# Shaping a nanobody against FliL

The site considered here, on the flagellar protein FliL from Rhodobacterales, poses a mixed chemical problem. Helices and a strand present hydrophobic side chains, while a neighboring loop offers an acidic residue and exposed backbone. A binder has to cover the greasy surface without leaving polar groups buried and unpaired. All structures and effects on binding described here were computed, not measured.

Target sequence: MILAPAATIAHAHETSVLPDIAFVPLEPVTITLGEVAANIHLRFTAQLEVESARKDEVTLLVPRILDVLNGYLRAVEVSELGDPNALVRLRSQMLRRIQIVTGEGRVRDLLVTEFVLN

Starting nanobody: QVQLVESGGGLVQAGGSLRLSCAASGRTFVLLYVGWFRQAPGKEREFVAAISMLRPRTYYADSVKGRFTISRDNAKNTVYLQMNSLKPEDTAVYYCAAVNSLISDISDPDVYNYWGQGTQVTVSS

Computed backbone of the complex, before any changes:
Amino acid sequence: MILAPAATIAHAHETSVLPDIAFVPLEPVTITLGEVAANIHLRFTAQLEVESARKDEVTLLVPRILDVLNGYLRAVEVSELGDPNALVRLRSQMLRRIQIVTGEGRVRDLLVTEFVLN
Amino acid sequence: QVQLVESGGGLVQAGGSLRLSCAASGRTFVLLYVGWFRQAPGKEREFVAAISMLRPRTYYADSVKGRFTISRDNAKNTVYLQMNSLKPEDTAVYYCAAVNSLISDISDPDVYNYWGQGTQVTVSS
Repeated sequence: MILAPAATIAHAHETSVLPDIAFVPLEPVTITLGEVAANIHLRFTAQLEVESARKDEVTLLVPRILDVLNGYLRAVEVSELGDPNALVRLRSQMLRRIQIVTGEGRVRDLLVTEFVLN
Repeated sequence: QVQLVESGGGLVQAGGSLRLSCAASGRTFVLLYVGWFRQAPGKEREFVAAISMLRPRTYYADSVKGRFTISRDNAKNTVYLQMNSLKPEDTAVYYCAAVNSLISDISDPDVYNYWGQGTQVTVSS
């Protein structure tokens, strides 16, 4: 006899482990550094690590986040980039500024995927 | 893009000296660091020294401090490694490497984007 495995079995199969975190990609930021006609370009690519429940809120704030990051990165002195601690320091400072814009508890980390001179 | 060409390797007796050169060409103005690594047969590539292209800073592995000196000549786009008081354990292929990105660890070969083909240094006892 055919007995349809009704909604009860379907509901039992719907349960899964949901990820605690989500990622919000940031569009690449390109900044011209220095005053020299040779034009050194800094390219920054990153993702925001957020709590899954906050993803939509943080996504709405991306334009404000990019504005803050552009302002910060434009002020970086070129010589500062020649320090092996620069990546750690710049990432920490950018994350703090992002968290001020988004409020505490929304953005957990800034995952820098590319930070290059061109 | 950047090309690196090493020169100056060879055979030398223990206690002797050699100077390695790394000539850089191409878009060298984007480089943040130039360094030297070495690899003996059967061993992993080992950090030797690096120099910042934007600051007057140099970095050395503990095993070479006081014996090796890294320097640069920006007019020639060349980085040098002066190796003094050479020991048989300095025998290896020496590689020049460079990077144009911000890095977390200057001694990690995986963060360097550009590599030369290497020059052999052999120190006989």

Numbering runs sequentially along each chain, without an antibody scheme. The nanobody initially used all three binding loops: CDR1 lay against target L81 and L117, CDR2 met the target's 78–84 stretch, and CDR3 paired with the strand carrying target F115. Each candidate was built from, and compared with, the best design so far, called the working design.

## L to T at position 54

Against the starting nanobody, L to T at position 54 was predicted to be stronger. In CDR2, leucine had packed against target V78, L81 and G82. Threonine kept the V78 contact, touched S79 and hydrogen-bonded to the backbone of S79 and G82. A small hydroxyl-bearing residue probably suits this spot because it can satisfy exposed backbone. Binder R27 also gained a hydrogen bond to the backbone of target N118. This candidate became the working design.

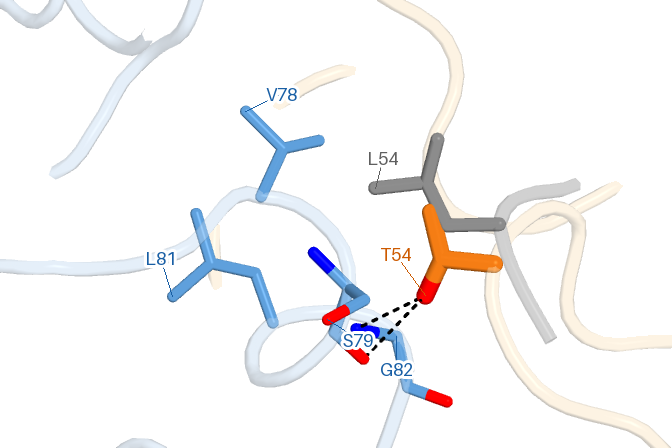
L to T at position 54 beside target V78, S79, L81 and G82, with the old side chain gray, the new one orange and target residues blue. Throughout, dashed lines are the polar contacts of just the one model drawn; a bond that most other predictions lack is treated as absent in the text.

## R to Y at position 27

The variant with R to Y at position 27 was predicted to lose a great deal of affinity. This CDR1 arginine had hydrogen-bonded to the backbone of target N39 and N118, whereas tyrosine found no stable contact. Binder T54 also lost its bond to target S79, and binder R57 its salt bridge to target D83. Arginine's reach and multiple donors were probably hard to replace, and it stayed.

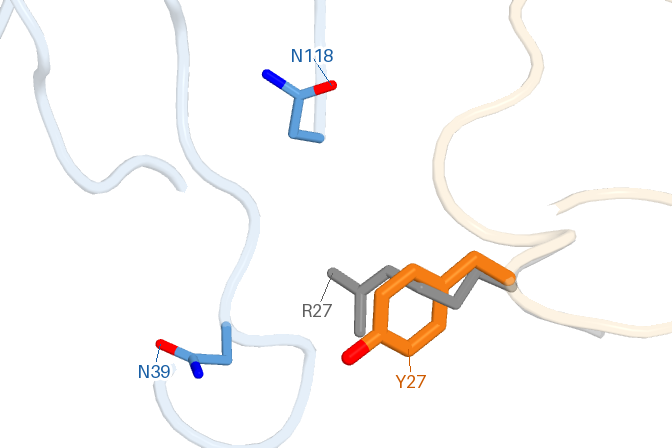
R to Y at position 27, with target N39 and N118.

## L to I at position 32

In the modelled complex, L to I at position 32 bound less favorably than the working design. Both isomers packed from CDR1 against target L81 and L117. Elsewhere, binder R55 gained packing on target D83, but T54 lost touch with target S79 and R57 lost its salt bridge. Branching nearer the backbone may have shifted the fit. Leucine was retained.

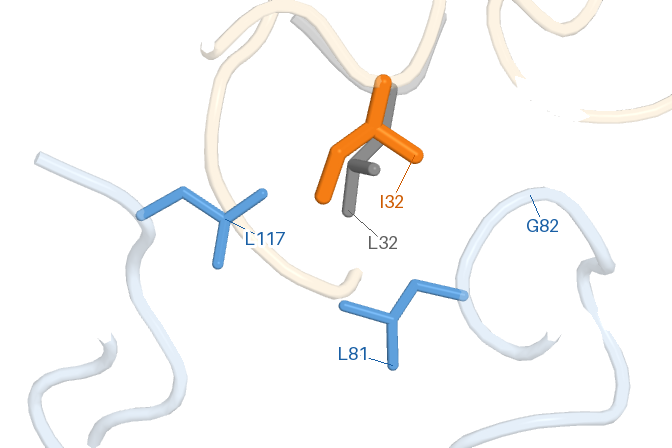
L to I at position 32, with target L81, G82 and L117.

## L to V at position 102

With L to V at position 102, the binder was expected to grip the target better. This CDR3 residue sat among target L81, A86, L87 and F115, pairing backbone to backbone with F115. Valine kept all of this except the A86 contact, while binder R57 lost its salt bridge and S101 its packing on target V116. These losses do not explain the gain, though valine's preference for strand geometry may have helped. The substitution was carried forward.

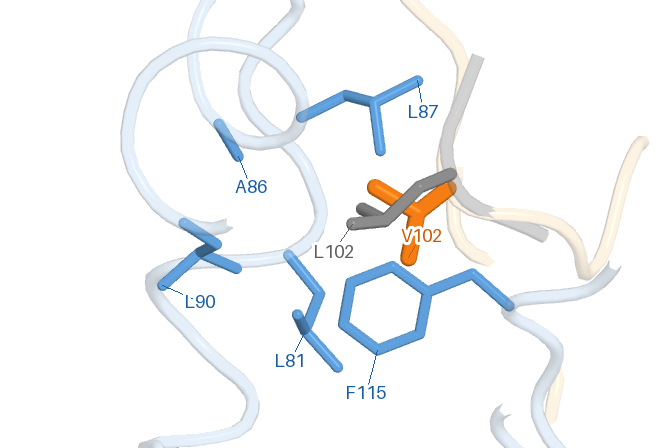
L to V at position 102, with target L81, A86, L87, L90 and F115.

## V to I at position 30

The candidate with V to I at position 30 was modelled as about equally effective. Both CDR1 side chains rested on target L117 and N118, so the extra carbon apparently fitted without adding anything useful. The working design kept valine.

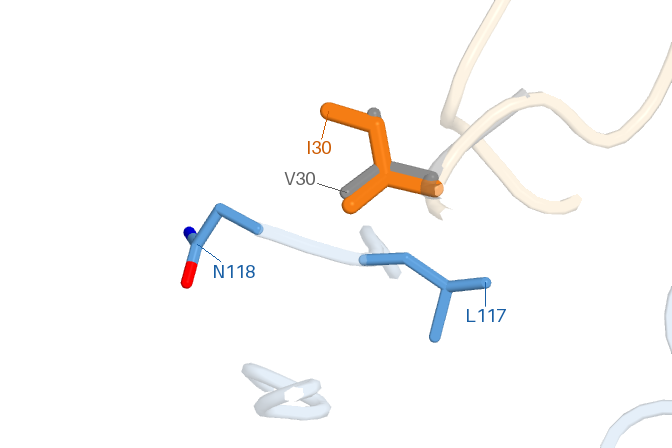
V to I at position 30, with target L117 and N118.

## F to Y at position 29

Carrying F to Y at position 29, the binder was predicted to bind much as before. Either ring packed from CDR1 onto target I40, and the added hydroxyl picked up no partner. The substitution was not adopted.

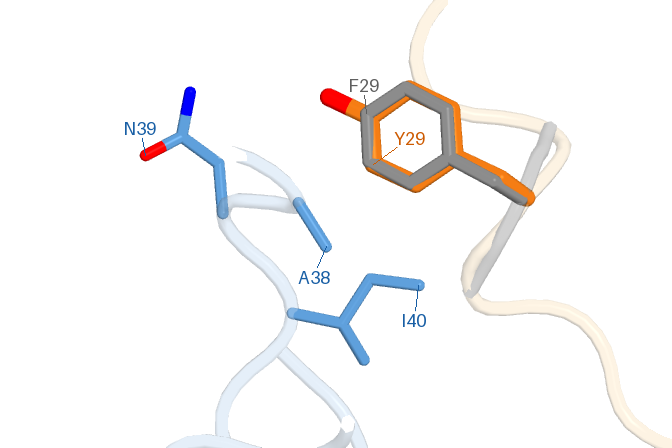
F to Y at position 29, with target A38, N39 and I40.

## R to N at position 55 and I to L at position 103

Against the working design, R to N at position 55 with I to L at position 103 was computed to be weaker. In CDR2, a salt bridge to target D83 gave way to hydrogen bonds with the backbone of S79 and G82. In CDR3, residue 103 only grazed the target in either form.

Binder R57 took up a salt bridge to D83, T54 bonded to target V78 and V102 reached target A86. However, R27 lost target N39 and Y33 lost target P84. Removing the charge at position 55 is a plausible cause, but neither substitution was tested alone. Both were dropped.

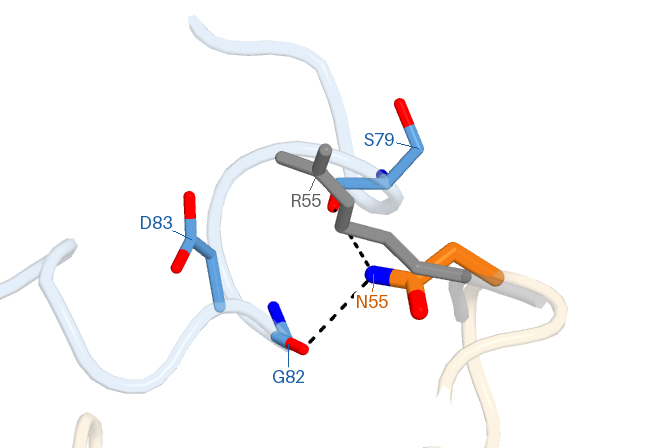
R to N at position 55, with target S79, G82 and D83.

## S to A at position 101

The variant with S to A at position 101 was expected to keep about the same affinity. Both CDR3 residues merely brushed target F115 and V116, suggesting that the hydroxyl contributed little. Serine remained.

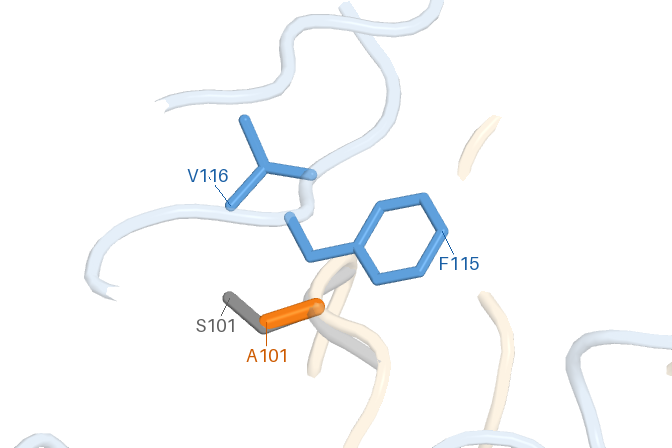
S to A at position 101, with target F115 and V116.

## S to R at position 52

In the modelled complex, S to R at position 52 bound far less favorably. This CDR2 serine had hydrogen-bonded to the backbone of target G82. With arginine, the binder could not be placed reliably, so no new contacts could be read. A long side chain probably lacked room so close to the target backbone, despite the acidic D83 nearby. Serine was kept.

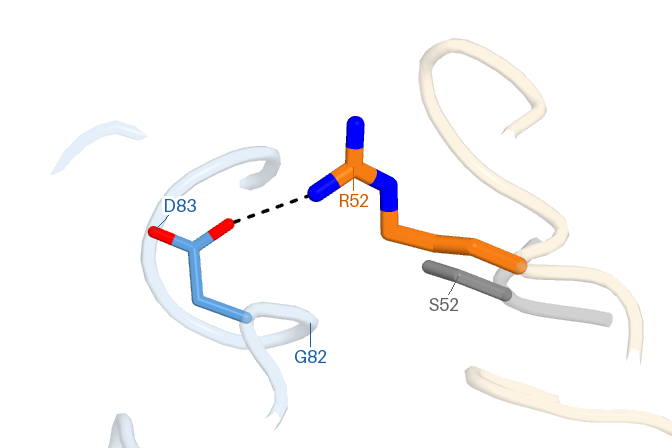
S to R at position 52, with target G82 and D83.

## S to Y at position 104

With S to Y at position 104, the binder was predicted to grip the target less well. The CDR3 serine had scarcely touched target P84, whereas tyrosine packed against L87 and V88. The contacts do not account for the decline, a reminder that added packing need not help. The candidate was set aside.

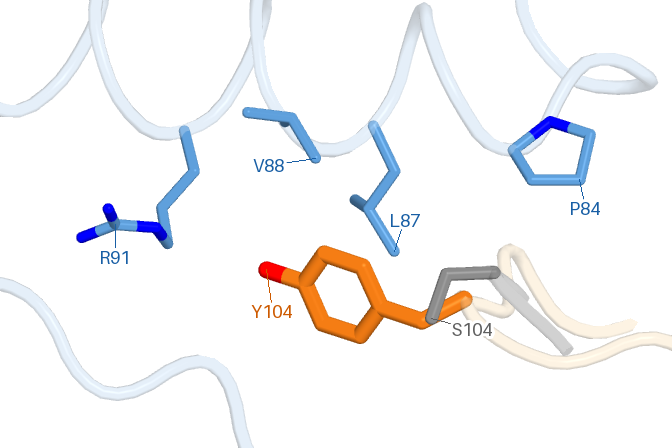
S to Y at position 104, with target P84, L87, V88 and R91.

## S to H at position 52 and S to V at position 101

Combining S to H at position 52 with S to V at position 101 gave a far weaker predicted binder. The serines had supplied the bond to target G82 and light contact with target F115 and V116; the variant had no dependable binding arrangement. Crowding at position 52 would fit the arginine result, although valine may have contributed. Neither substitution was kept.

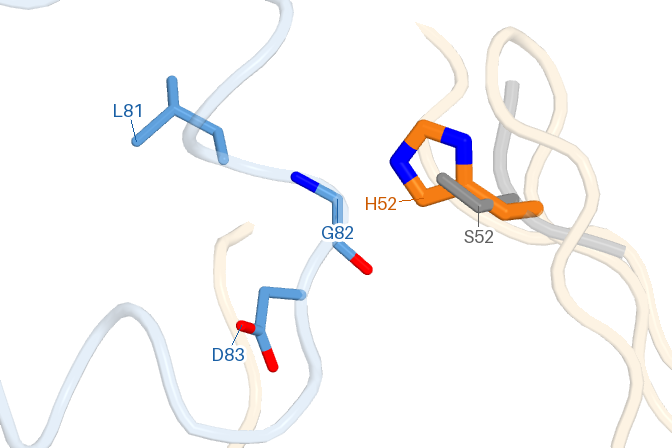
S to H at position 52, with target L81, G82 and D83.

## L to D at position 32

Carrying L to D at position 32, the binder was expected to bind much less readily. Leucine had covered target L81, G82 and L117, and without it the model settled on no convincing complex. Burying a carboxylate against leucines would strip away its water without offering a partner, a likely reason for the loss. Leucine again stayed.

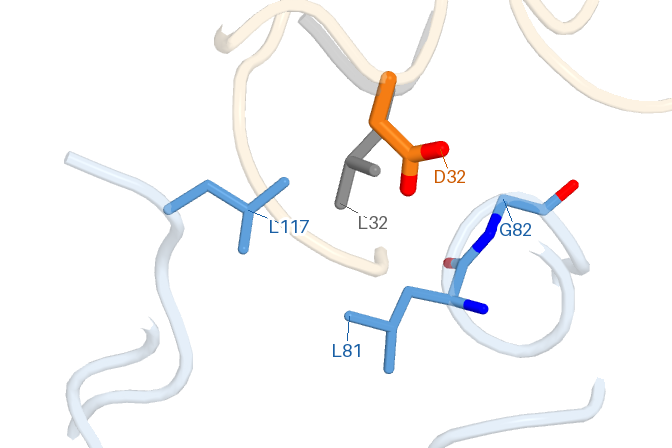
L to D at position 32, laid onto the working design's pose, with target L81, G82 and L117.

## V to F at position 30

Against the working design, V to F at position 30 was predicted to be weaker. Phenylalanine still met target L117 but no longer N118, and binder R27 lost its bonds to target N39 and N118. Since isoleucine had been tolerated, the larger ring probably exceeded the available space and disturbed CDR1. Valine was retained.

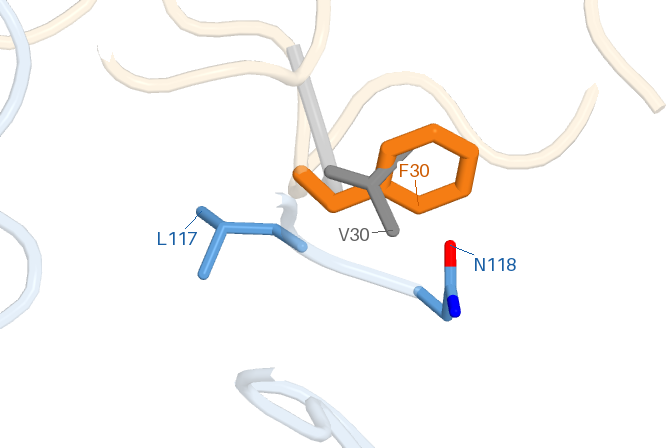
V to F at position 30, with target L117 and N118.

## F to S at position 29 and Y to F at position 33

The variant with F to S at position 29 and Y to F at position 33 was predicted to gain affinity. Both changes lay in CDR1. Serine only skimmed target I40, where the ring had packed. Phenylalanine preserved tyrosine's packing on target G82, D83 and P84 but gave up its hydrogen bonds to the G82 and D83 backbone.

Meanwhile, binder V102 regained target A86, and I103 formed a backbone-to-backbone hydrogen bond with target L87. Closer seating of CDR3 may have outweighed the losses, but neither substitution can be credited alone. Both entered the working design.

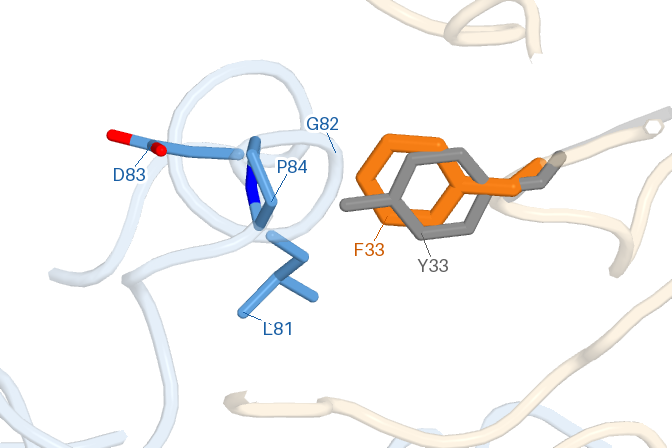
Y to F at position 33, with target L81, G82, D83 and P84.

## F to P at position 33

In the modelled complex, F to P at position 33 bound far less favorably. The aromatic ring had lain over target G82, D83 and P84, and the proline variant yielded no trustworthy placement. Proline removes that broad surface and constrains the backbone, either of which could have been responsible. Phenylalanine stayed.

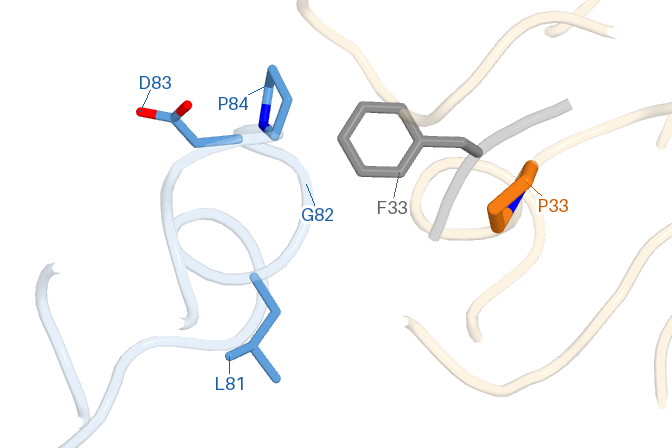
F to P at position 33, with target L81, G82, D83 and P84.

## The resulting design

The best design combined F to S at position 29, Y to F at position 33, L to T at position 54 and L to V at position 102. It was predicted to bind far better than the starting nanobody, with a confidently modelled interface.

Final sequence: QVQLVESGGGLVQAGGSLRLSCAASGRTSVLLFVGWFRQAPGKEREFVAAISMTRPRTYYADSVKGRFTISRDNAKNTVYLQMNSLKPEDTAVYYCAAVNSVISDISDPDVYNYWGQGTQVTVSS

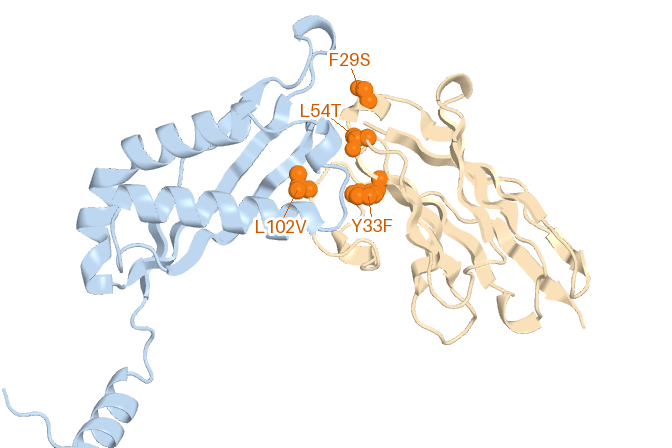
The final complex, with the target pale blue, the binder pale orange and side chains that differ from the start as orange spheres.

## What this target wants from a binder

The predictions favor modestly sized aliphatic side chains on the hydrophobic patch: binder V or I at position 30 against target L117, L32 against target L81 and L117, and V102 among target L81, L87 and F115. An aromatic ring at binder position 33 suits the target's G82–P84 loop.

They also favor partners for the target's backbone. Binder S52 and T54 supply small hydroxyl-bearing side chains near target G82, R27 reaches target N39 and N118, and the main chain of N100, V102 and I103 pairs with target L117, F115 and L87, respectively. Binder R55 complements target D83, though its contribution was never isolated. Positions 29 and 101 appear more permissive.

The models argue against bulky residues at binder position 52, the aromatic replacements tried at 27, 30 and 104, aspartate or isoleucine at 32, and proline at 33.